Nanobody mutations against ribosomal protein eS17

The starting design is a 125-residue nanobody modelled against small ribosomal subunit protein eS17 from a Candidatus Lokiarchaeota archaeon.

Target sequence, possibly a single domain: MCGKVRTETIKKYANKIYETFSDKFNLDFENNKKVLKDYTIYNSKHFRNRIAGYITRILKTKMMQEKIDNQDTS

Starting nanobody: QVQLVESGGGSVQAGGSLRLSCAASGKTDSINAMGWFRQAPGKEREGVAALSTRRDITYYADSVKGRFTVSLDNAKNTVYLQMNSLKPEDTALYYCAAGLIFIKHRLSASNFDYWGQGTQVTVSA

Predicted starting complex, target first:
């Protein structure tokens, strides 16, 4: 889909930043915005907020998968 | 889009100095990070130095601290790498890089979106 070029950029940076600072992010979107503000420099609040949103989604997905995995093993 | 053109490479004897330049053109307002990477034959590309285009924040690889200085001329959209006390181990193809976001932590190539073609630096024993 040609109209989503910026979305792939958001995913790229979100994944990289999460890998770098994973211990600082949590399920709280407001916390994740603050972490990004502290550890990155970018000239667009909108772009930063989109990255924070995607990181929050990564964490929610990870938590759901961990619940599923624990149920399967027990 | 952003284009990066390096210059200033060459050959020098150990103990000598070189100054690399990298001119950025195009949509340079979108750039928040600039830096230098290098790759020696048979080795992986490694980060050398990086800076924020918005703040006075710089990072250096441990192997070059105290010898290399990265700086920015905002008026010309040009980043420089002053290399002093050069060693044969500094021999490599040096790349300029630019990124949309400056990430405080490490000199990782994946943090950068645009790359120059490289300029060769050769240091003779």
């Amino acid at each position: 889909m040609c109209g989503k070029v910026r979305t792939e950029t958001i995913k790229k940076y979100a994944n990289k930043i999460y890998e770098t600072f994973s211990d600082k992010f949590n399920l709280d979107f407001e916390n994740n915005k603050k972490v990004l503000k502290d550890y990155t420099i970018y000239n667009s609040k909108h772009f930063r907020n989109r990255i924070a949103g995607y990181i929050t989604r990564i964490l929610k997905t990870k938590m759901m998968q961990e619940k599923i995995d624990n149920q399967d093993t027990s | 889009q952003v284009q990066l053109v390096e210059s200033g490479g060459g050959s020098v004897q150990a103990g000598g100095s070189l100054r690399l330049s990298c001119a950025a053109s195009g949509k340079t307002d979108s750039i928040n990070a600039m830096g230098w990477f290098r790759q020696a034959p048979g080795k992986e590309r490694e980060g050398v130095a990086a800076l924020s285009t918005r703040r006075d924040i710089t990072y250096y690889a441990d192997s070059v601290k105290g010898r290399f200085t990265v700086s920015l001329d905002n008026a010309k959209n040009t980043v420089y790498l002053q290399m002093n006390s050069l060693k044969p181990e500094d021999t490599a193809l040096y790349y300029c890089a630019a990124g949309l976001i400056f990430i405080k932590h490490r000199l990782s190539a994946s943090n950068f979106d645009y790359w120059g073609q490289g300029t060769q630096v050769t240091v003779s024993a």

Numbering runs sequentially along each chain, without an antibody scheme. The nanobody's CDR3 loop lies across the target's helical Lys12, Tyr13, Lys16, Ile17 and Phe21, and pairs backbone to backbone with its Tyr39 and Ile41. CDR1 and CDR2 meet the target loop from Ile41 to Asn43. All structures and outcomes are computed rather than measured, so rankings reflect predicted binding.

Mutations are always in the nanobody. Each mutant is built on and compared with the best design so far, and its mutations carry forward only if it ranks higher.

1. Q: What do Arg106Gln and Asn111Thr do in CDR3? A: The mutant ranks higher, and both are kept. Asn111 only grazed the target's Tyr13 and Lys16, whereas Thr111 makes a backbone hydrogen bond to Tyr13 and packs against Lys16. Arg106 had no steady contact, and Gln106 brushes Lys16 and Thr20. Closer packing and less positive charge near a lysine may both help.

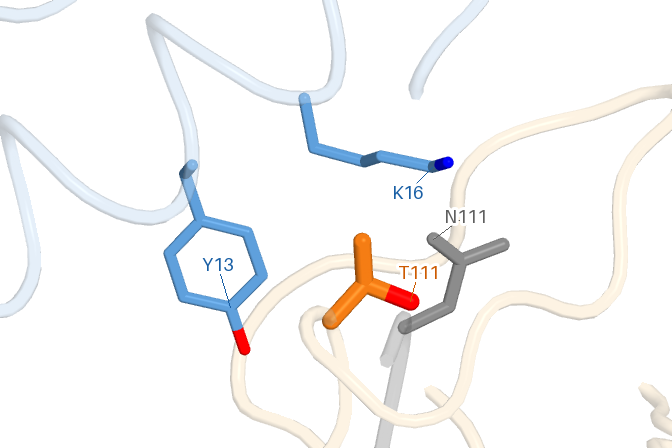
Asn111Thr beside Tyr13 and Lys16, with the old side chain gray, the new one orange and target residues blue. Throughout, dashed lines are the polar contacts of just the one model drawn; a bond that most other predictions lack is treated as absent in the text.

2. Q: How does Asn32Lys in CDR1 fare with Ile101Arg in CDR3? A: It ranks far lower, and no reliable binding pose emerges. Asn32 rested on the target's Tyr42, and Ile101 sat among Tyr13, Thr40, Tyr42 and Phe47. Burying a charge in that largely aromatic pocket is probably costly, though Lys32 may contribute.

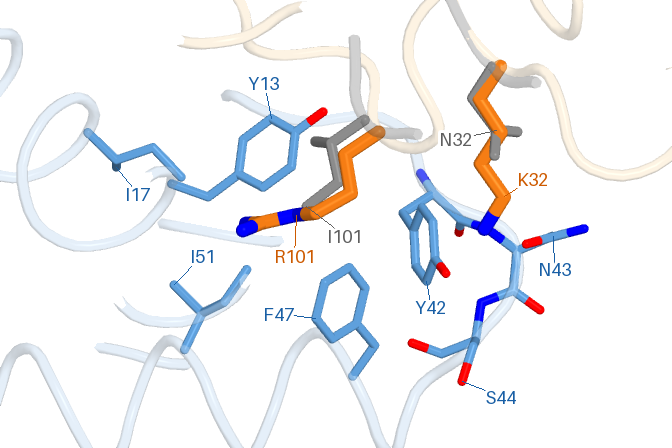
Ile101Arg and Asn32Lys laid onto the earlier pose, near target Tyr13, Tyr42 and Phe47.

3. Q: What follows from Lys104Arg, His105Tyr and Ser110Asp in CDR3? A: This mutant ranks higher and becomes the best design so far. Tyr105 adds the target's Phe21 to the Tyr39 contact that histidine made, plausibly a better fit between aromatic rings. Arg104 keeps the backbone pairing with Tyr39 but gives up Asp38 and Ile41. Asp110, like serine, only skims Lys12 and Lys16, though its charge may suit them. Credit cannot be divided among the three.

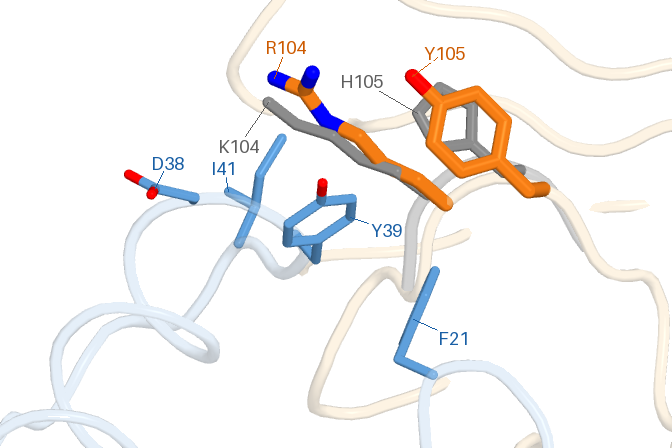
Lys104Arg and His105Tyr with target Phe21, Asp38, Tyr39 and Ile41.

4. Q: What happens with Ile101Tyr alone? A: The ranking falls steeply, and the model cannot place the nanobody with confidence. Isoleucine fitted against the target's Tyr13, Thr40 and Phe47. A rigid ring with a hydroxyl is probably too bulky for that space.

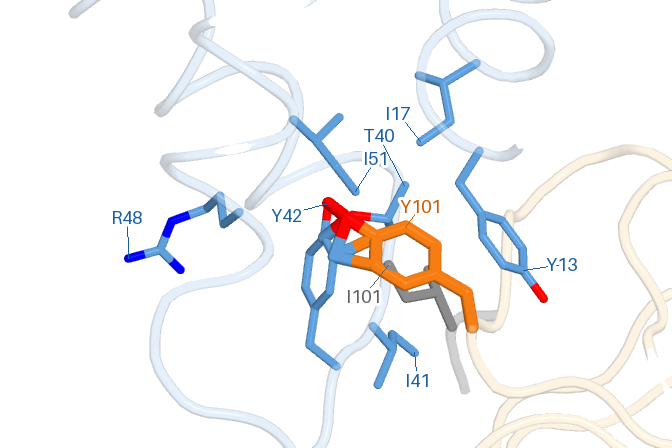
Ile101Tyr among target Tyr13, Ile17, Thr40 and Tyr42.

5. Q: And Ser30Leu in CDR1 with Ile103Phe in CDR3? A: The pair ranks much lower. Ser30 hardly reached the target's Asn43, and leucine finds no steady partner. Phe103 retains Ile17 and Phe21 but trades Tyr13 and Thr40 for Lys16, while the nanobody's Tyr105 loses Phe21. The larger ring may be displacing its neighbours.

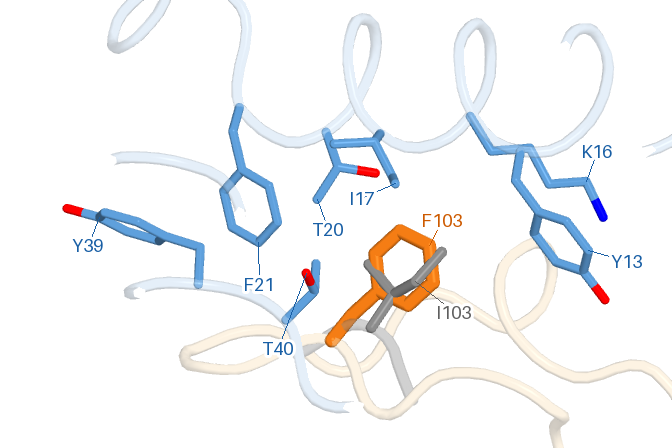
Ile103Phe with target Tyr13, Lys16, Ile17, Phe21 and Thr40.

6. Q: What is the effect of Phe102Val in CDR3? A: It ranks far lower. Valine preserves both the backbone pairing and the packing with the target's Ile41, although the nanobody's Ile103 loses Thr40 and its Ser108 loses Lys16. These shifts hardly explain so large a drop, but the ring may cover Ile41 better or brace the loop.

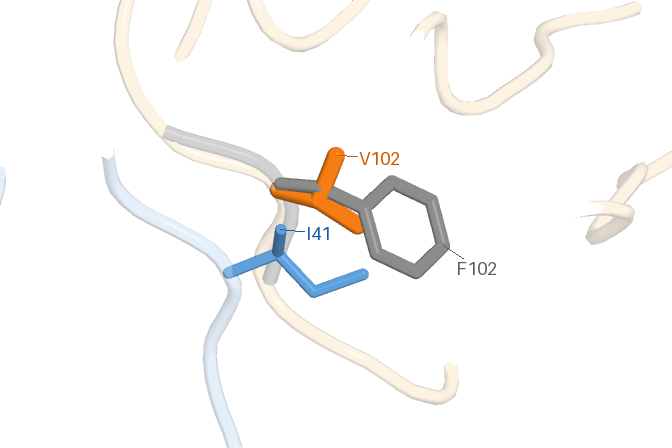
Phe102Val beside target Ile41.

7. Q: How do Ile101Leu, Ser108Asp and Asp113Leu fare in CDR3? A: Together they rank lower. Leu101 keeps isoleucine's partners and adds the target's Tyr42, and Asp108 gains a salt bridge to Lys16. Leu113, however, gives up aspartate's salt bridge to Lys12 and its hydrogen bond and packing with Tyr13. Losing that polar anchor is the likeliest cost.

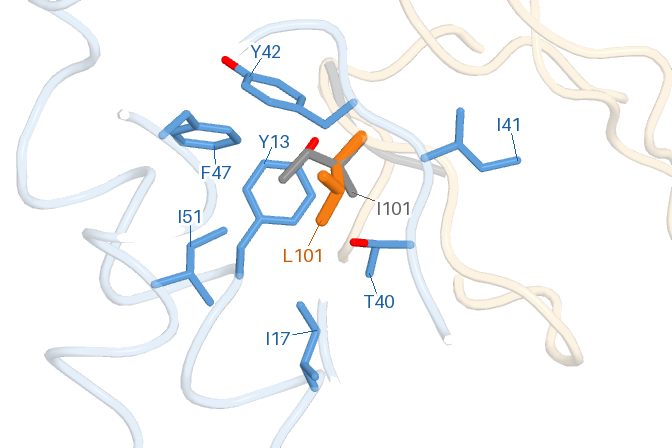
Ile101Leu among target Tyr13, Thr40, Tyr42 and Phe47.

8. Q: What does Ser52Asp do in CDR2? A: The mutant ranks lower. Serine scarcely met the target's Ile41, while aspartate presses against it, and the nanobody's Asn32 loses its hold on Ile41 and Asn43. A carboxylate is probably a poor neighbour for this hydrophobic side chain.

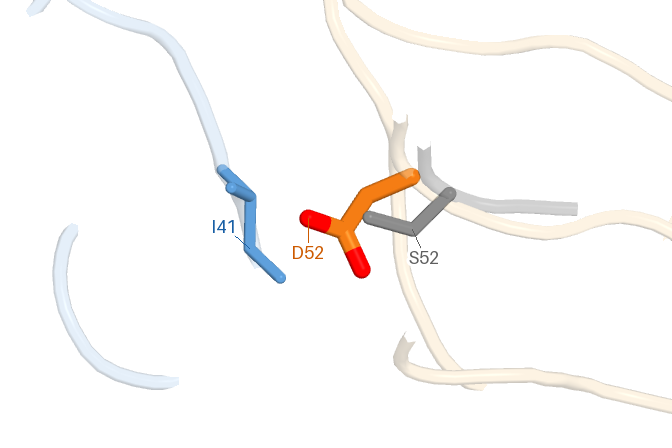
Ser52Asp beside target Ile41.

9. Q: What about Ile101Leu, Ile103Val and Asp110Glu in CDR3? A: The ranking is about level, so none is kept. Leu101 again adds the target's Tyr42, while the shorter Val103 loses Phe21 and Thr40. Glu110 reaches Lys16 for a salt bridge but also approaches the like-charged Glu19. Gains and losses may cancel.

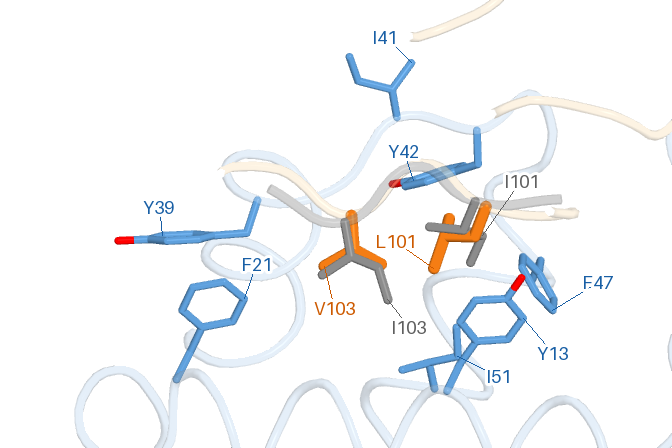
Ile101Leu and Ile103Val with target Tyr13, Phe21, Tyr42 and Phe47.

10. Q: Where do Ser30Asp, Arg54Tyr and Arg104Phe, one in each CDR, leave the design? A: It ranks much lower. Asp30 loses serine's faint touch on the target's Asn43, and Tyr54 packs on Ile41 as arginine did. Phe104 keeps Tyr39 and adds Thr40 and Ile41. The contacts do not explain the fall.

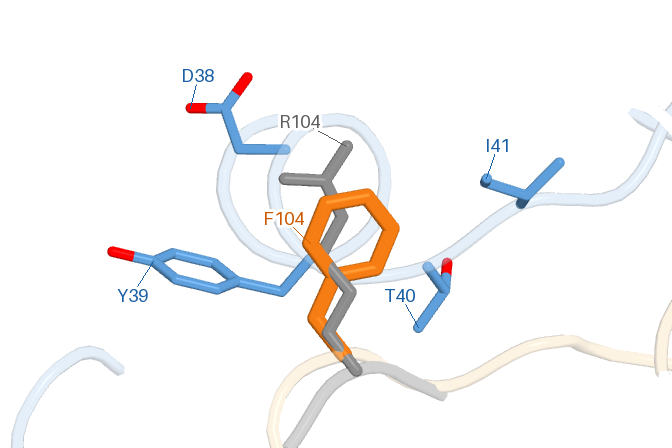
Arg104Phe with target Asp38, Tyr39, Thr40 and Ile41.

11. Q: What comes of combining Ile101Arg with Arg104Phe? A: This mutant ranks far lower and has no dependable pose. Ile101 had packed against the target's Tyr13, Thr40 and Phe47, and Arg104 against Tyr39. The result echoes mutant 2, again suggesting that the pocket rejects arginine, although Phe104 also appeared in a low-ranking mutant.

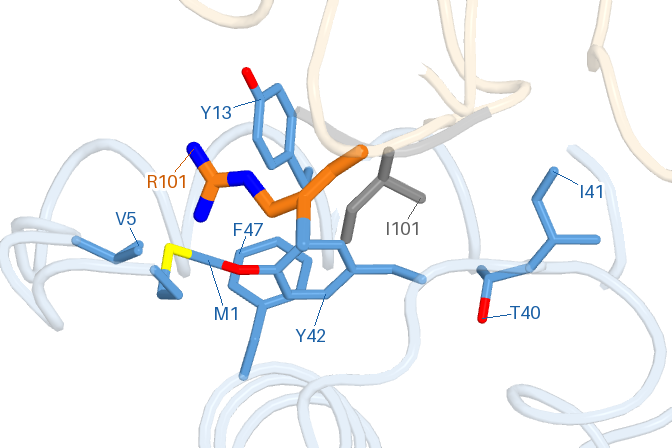
Ile101Arg near target Tyr13, Thr40, Tyr42 and Phe47.

12. Q: How do Arg104Leu and Thr111Asn compare? A: They rank lower. Leu104 holds the target's Tyr39 just as arginine did. Restoring Asn111 keeps Lys16 but forfeits the hydrogen bond and packing with Tyr13. That supports a role for threonine, without ruling out a cost from leucine.

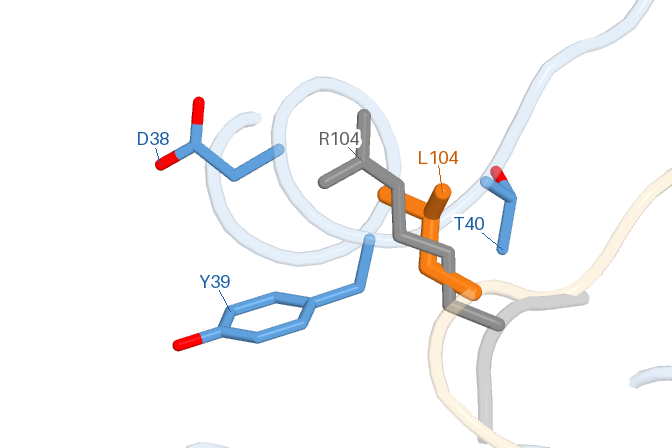
Arg104Leu with target Asp38, Tyr39 and Thr40.

13. Q: What does Gly99Ala do at the start of CDR3? A: It ranks higher and is carried forward. Glycine just brushed the target's Tyr13, and alanine makes no steady contact, so the interface offers no direct explanation. Alanine restricts backbone motion and may steady the loop in its bound shape.

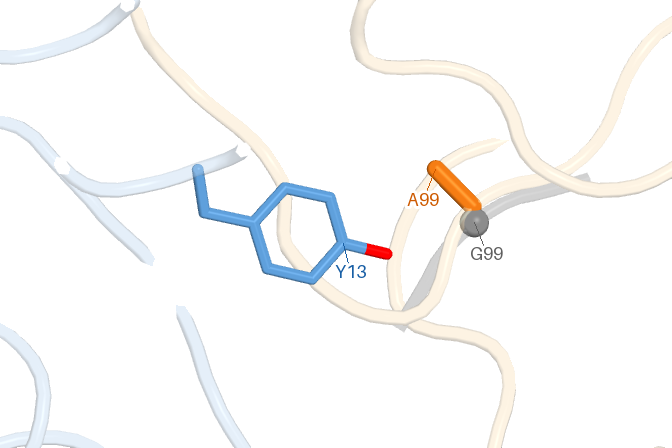
Gly99Ala near target Tyr13.

14. Q: What is the result of Ile101Thr? A: The mutant ranks far lower. Threonine touches the same target residues, Tyr13, Thr40 and Phe47, while the nanobody's Thr111 slips off Tyr13. Being smaller and polar, threonine probably fills the pocket less well and buries a hydroxyl there.

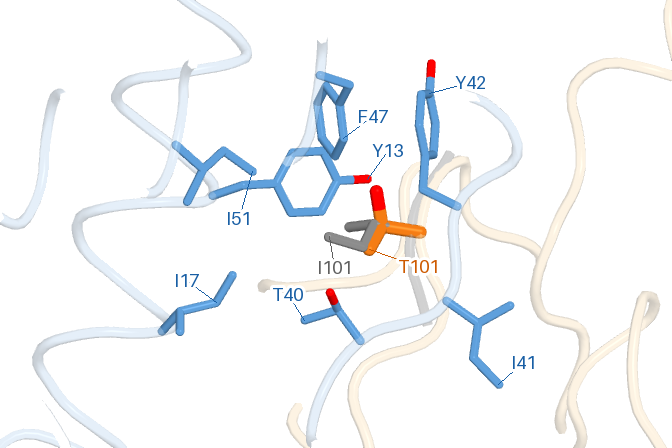
Ile101Thr among target Tyr13, Thr40 and Phe47.

15. Q: How does Ser52Gln in CDR2 fare with Phe102Leu and Asp110Glu in CDR3? A: The ranking drops sharply, with no trustworthy pose. Ser52 and Phe102 both lay by the target's Ile41, and Asp110 near Lys12 and Lys16. Glu110 was present in the level-ranking mutant 9, so suspicion falls on crowding at 52 or the missing ring at 102.

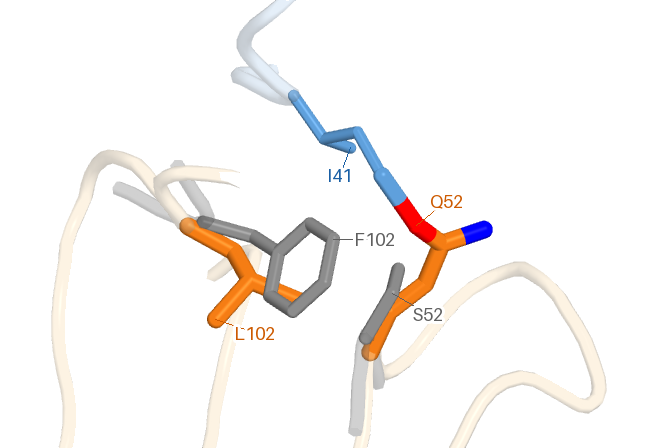
Phe102Leu and Ser52Gln around target Ile41.

16. Q: What about Asp29Tyr, Arg54Leu and Arg104Lys, again one per CDR? A: The trio ranks lower. Lys104 regains the target's Asp38 and Ile41. Tyr29 and Leu54 each lose a hydrogen bond to Asn43, as does the unchanged Asn32, although Leu54 packs along Ile41 to Asn43. Nonpolar contact may be a poor substitute for those bonds.

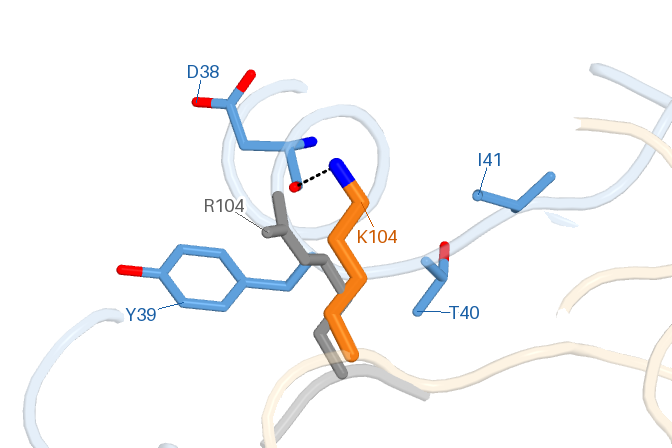
Arg104Lys with target Asp38, Tyr39, Thr40 and Ile41.

17. Q: What happens with Arg55His in CDR2 and Thr111Arg in CDR3? A: This mutant ranks much lower. His55 stays on the target's Ile41. Arg111 hydrogen-bonds to Thr20 and the Lys16 backbone, but leaves Tyr13 and puts positive charge beside Lys16. Repulsion and lost packing may outweigh the new bonds.

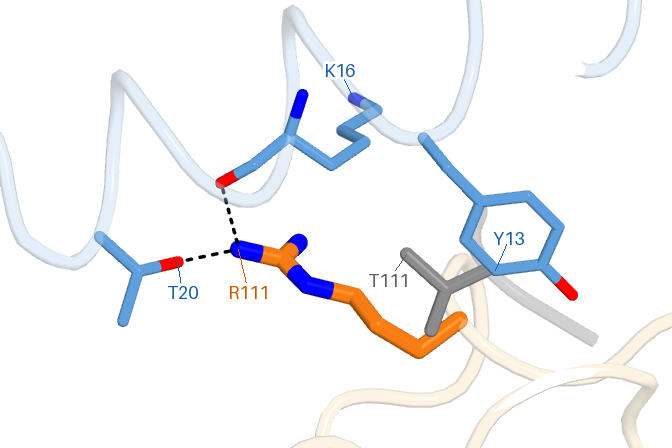
Thr111Arg with target Tyr13, Lys16 and Thr20.

18. Q: And Arg54Thr in CDR2 with Asp110Asn and Thr111Ile in CDR3? A: They rank far lower. Thr54 barely reaches the target's Ile41 and loses the bond to Asn43, as do the nanobody's Asp29 and Asn32. Ile111 keeps threonine's packing on Tyr13 and Lys16, while Asn110 removes a negative charge near Lys12 and Lys16. Weaker polar interactions at both sites could be responsible.

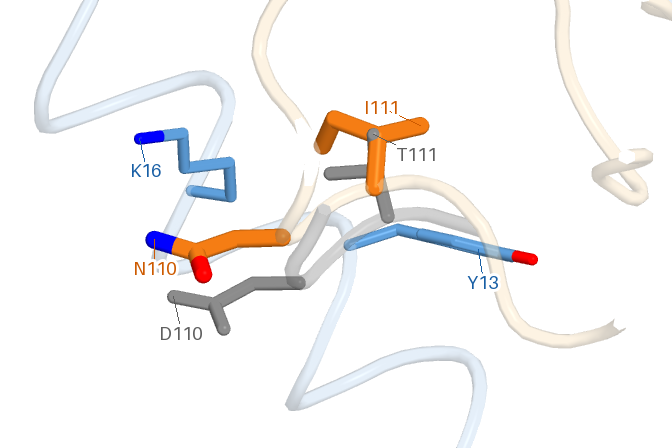
Thr111Ile and Asp110Asn near target Tyr13 and Lys16.

19. Q: What do Leu100Met, Phe102Tyr and Arg104Tyr do in CDR3? A: The mutant ranks much lower. Met100 stays on the target's Tyr13 and adds a backbone hydrogen bond, Tyr102 keeps Ile41, and Tyr104 extends from Tyr39 to Thr40 and Ile41. The contacts leave this unexplained, though every mutant with a ring at 104 ranks far lower.

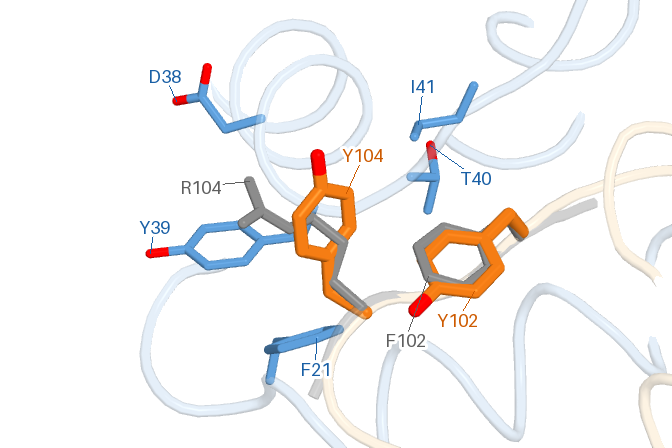
Arg104Tyr and Phe102Tyr with target Tyr39, Thr40 and Ile41.

The best design overall is mutant 13, which ranks far higher than the start and has a confidently predicted interface. It carries Gly99Ala, Lys104Arg, His105Tyr, Arg106Gln, Ser110Asp and Asn111Thr.

Final sequence: QVQLVESGGGSVQAGGSLRLSCAASGKTDSINAMGWFRQAPGKEREGVAALSTRRDITYYADSVKGRFTVSLDNAKNTVYLQMNSLKPEDTALYYCAAALIFIRYQLSADTFDYWGQGTQVTVSA

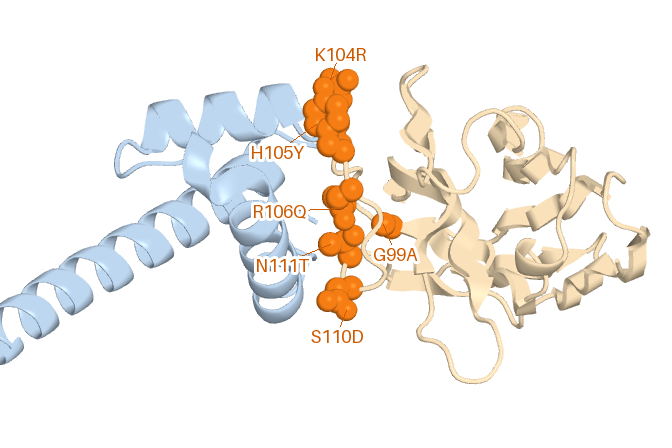
The final complex, with the target pale blue, the nanobody pale orange and side chains that differ from the start as orange spheres.

For this target, the predictions favor a hydrophobic CDR3 core of closely matched size. Nanobody position 101 needs an aliphatic side chain against the target's Tyr13, Thr40 and Phe47: isoleucine, or possibly leucine, rather than anything polar, charged or aromatic. Phe102 suits the target's Ile41, while Ile103 and Tyr105 cover the patch formed by Ile17, Phe21 and Tyr39. Arg104 maintains the backbone pairing with Tyr39, and Ala99 may steady the loop.

Around that core, the predictions favor Asp113 against the target's Lys12 and Tyr13, a compact Thr111 between Tyr13 and Lys16, and an acidic residue at 110. The nanobody's Asp29, Asn32 and Arg54 supply hydrogen bonds to Asn43, and position 52 is best left small and neutral. Rings at 103 or 104 and positive charge beside Lys16 appear worth avoiding, though that evidence comes from combined mutations. Extra contacts alone do not reliably improve predicted binding.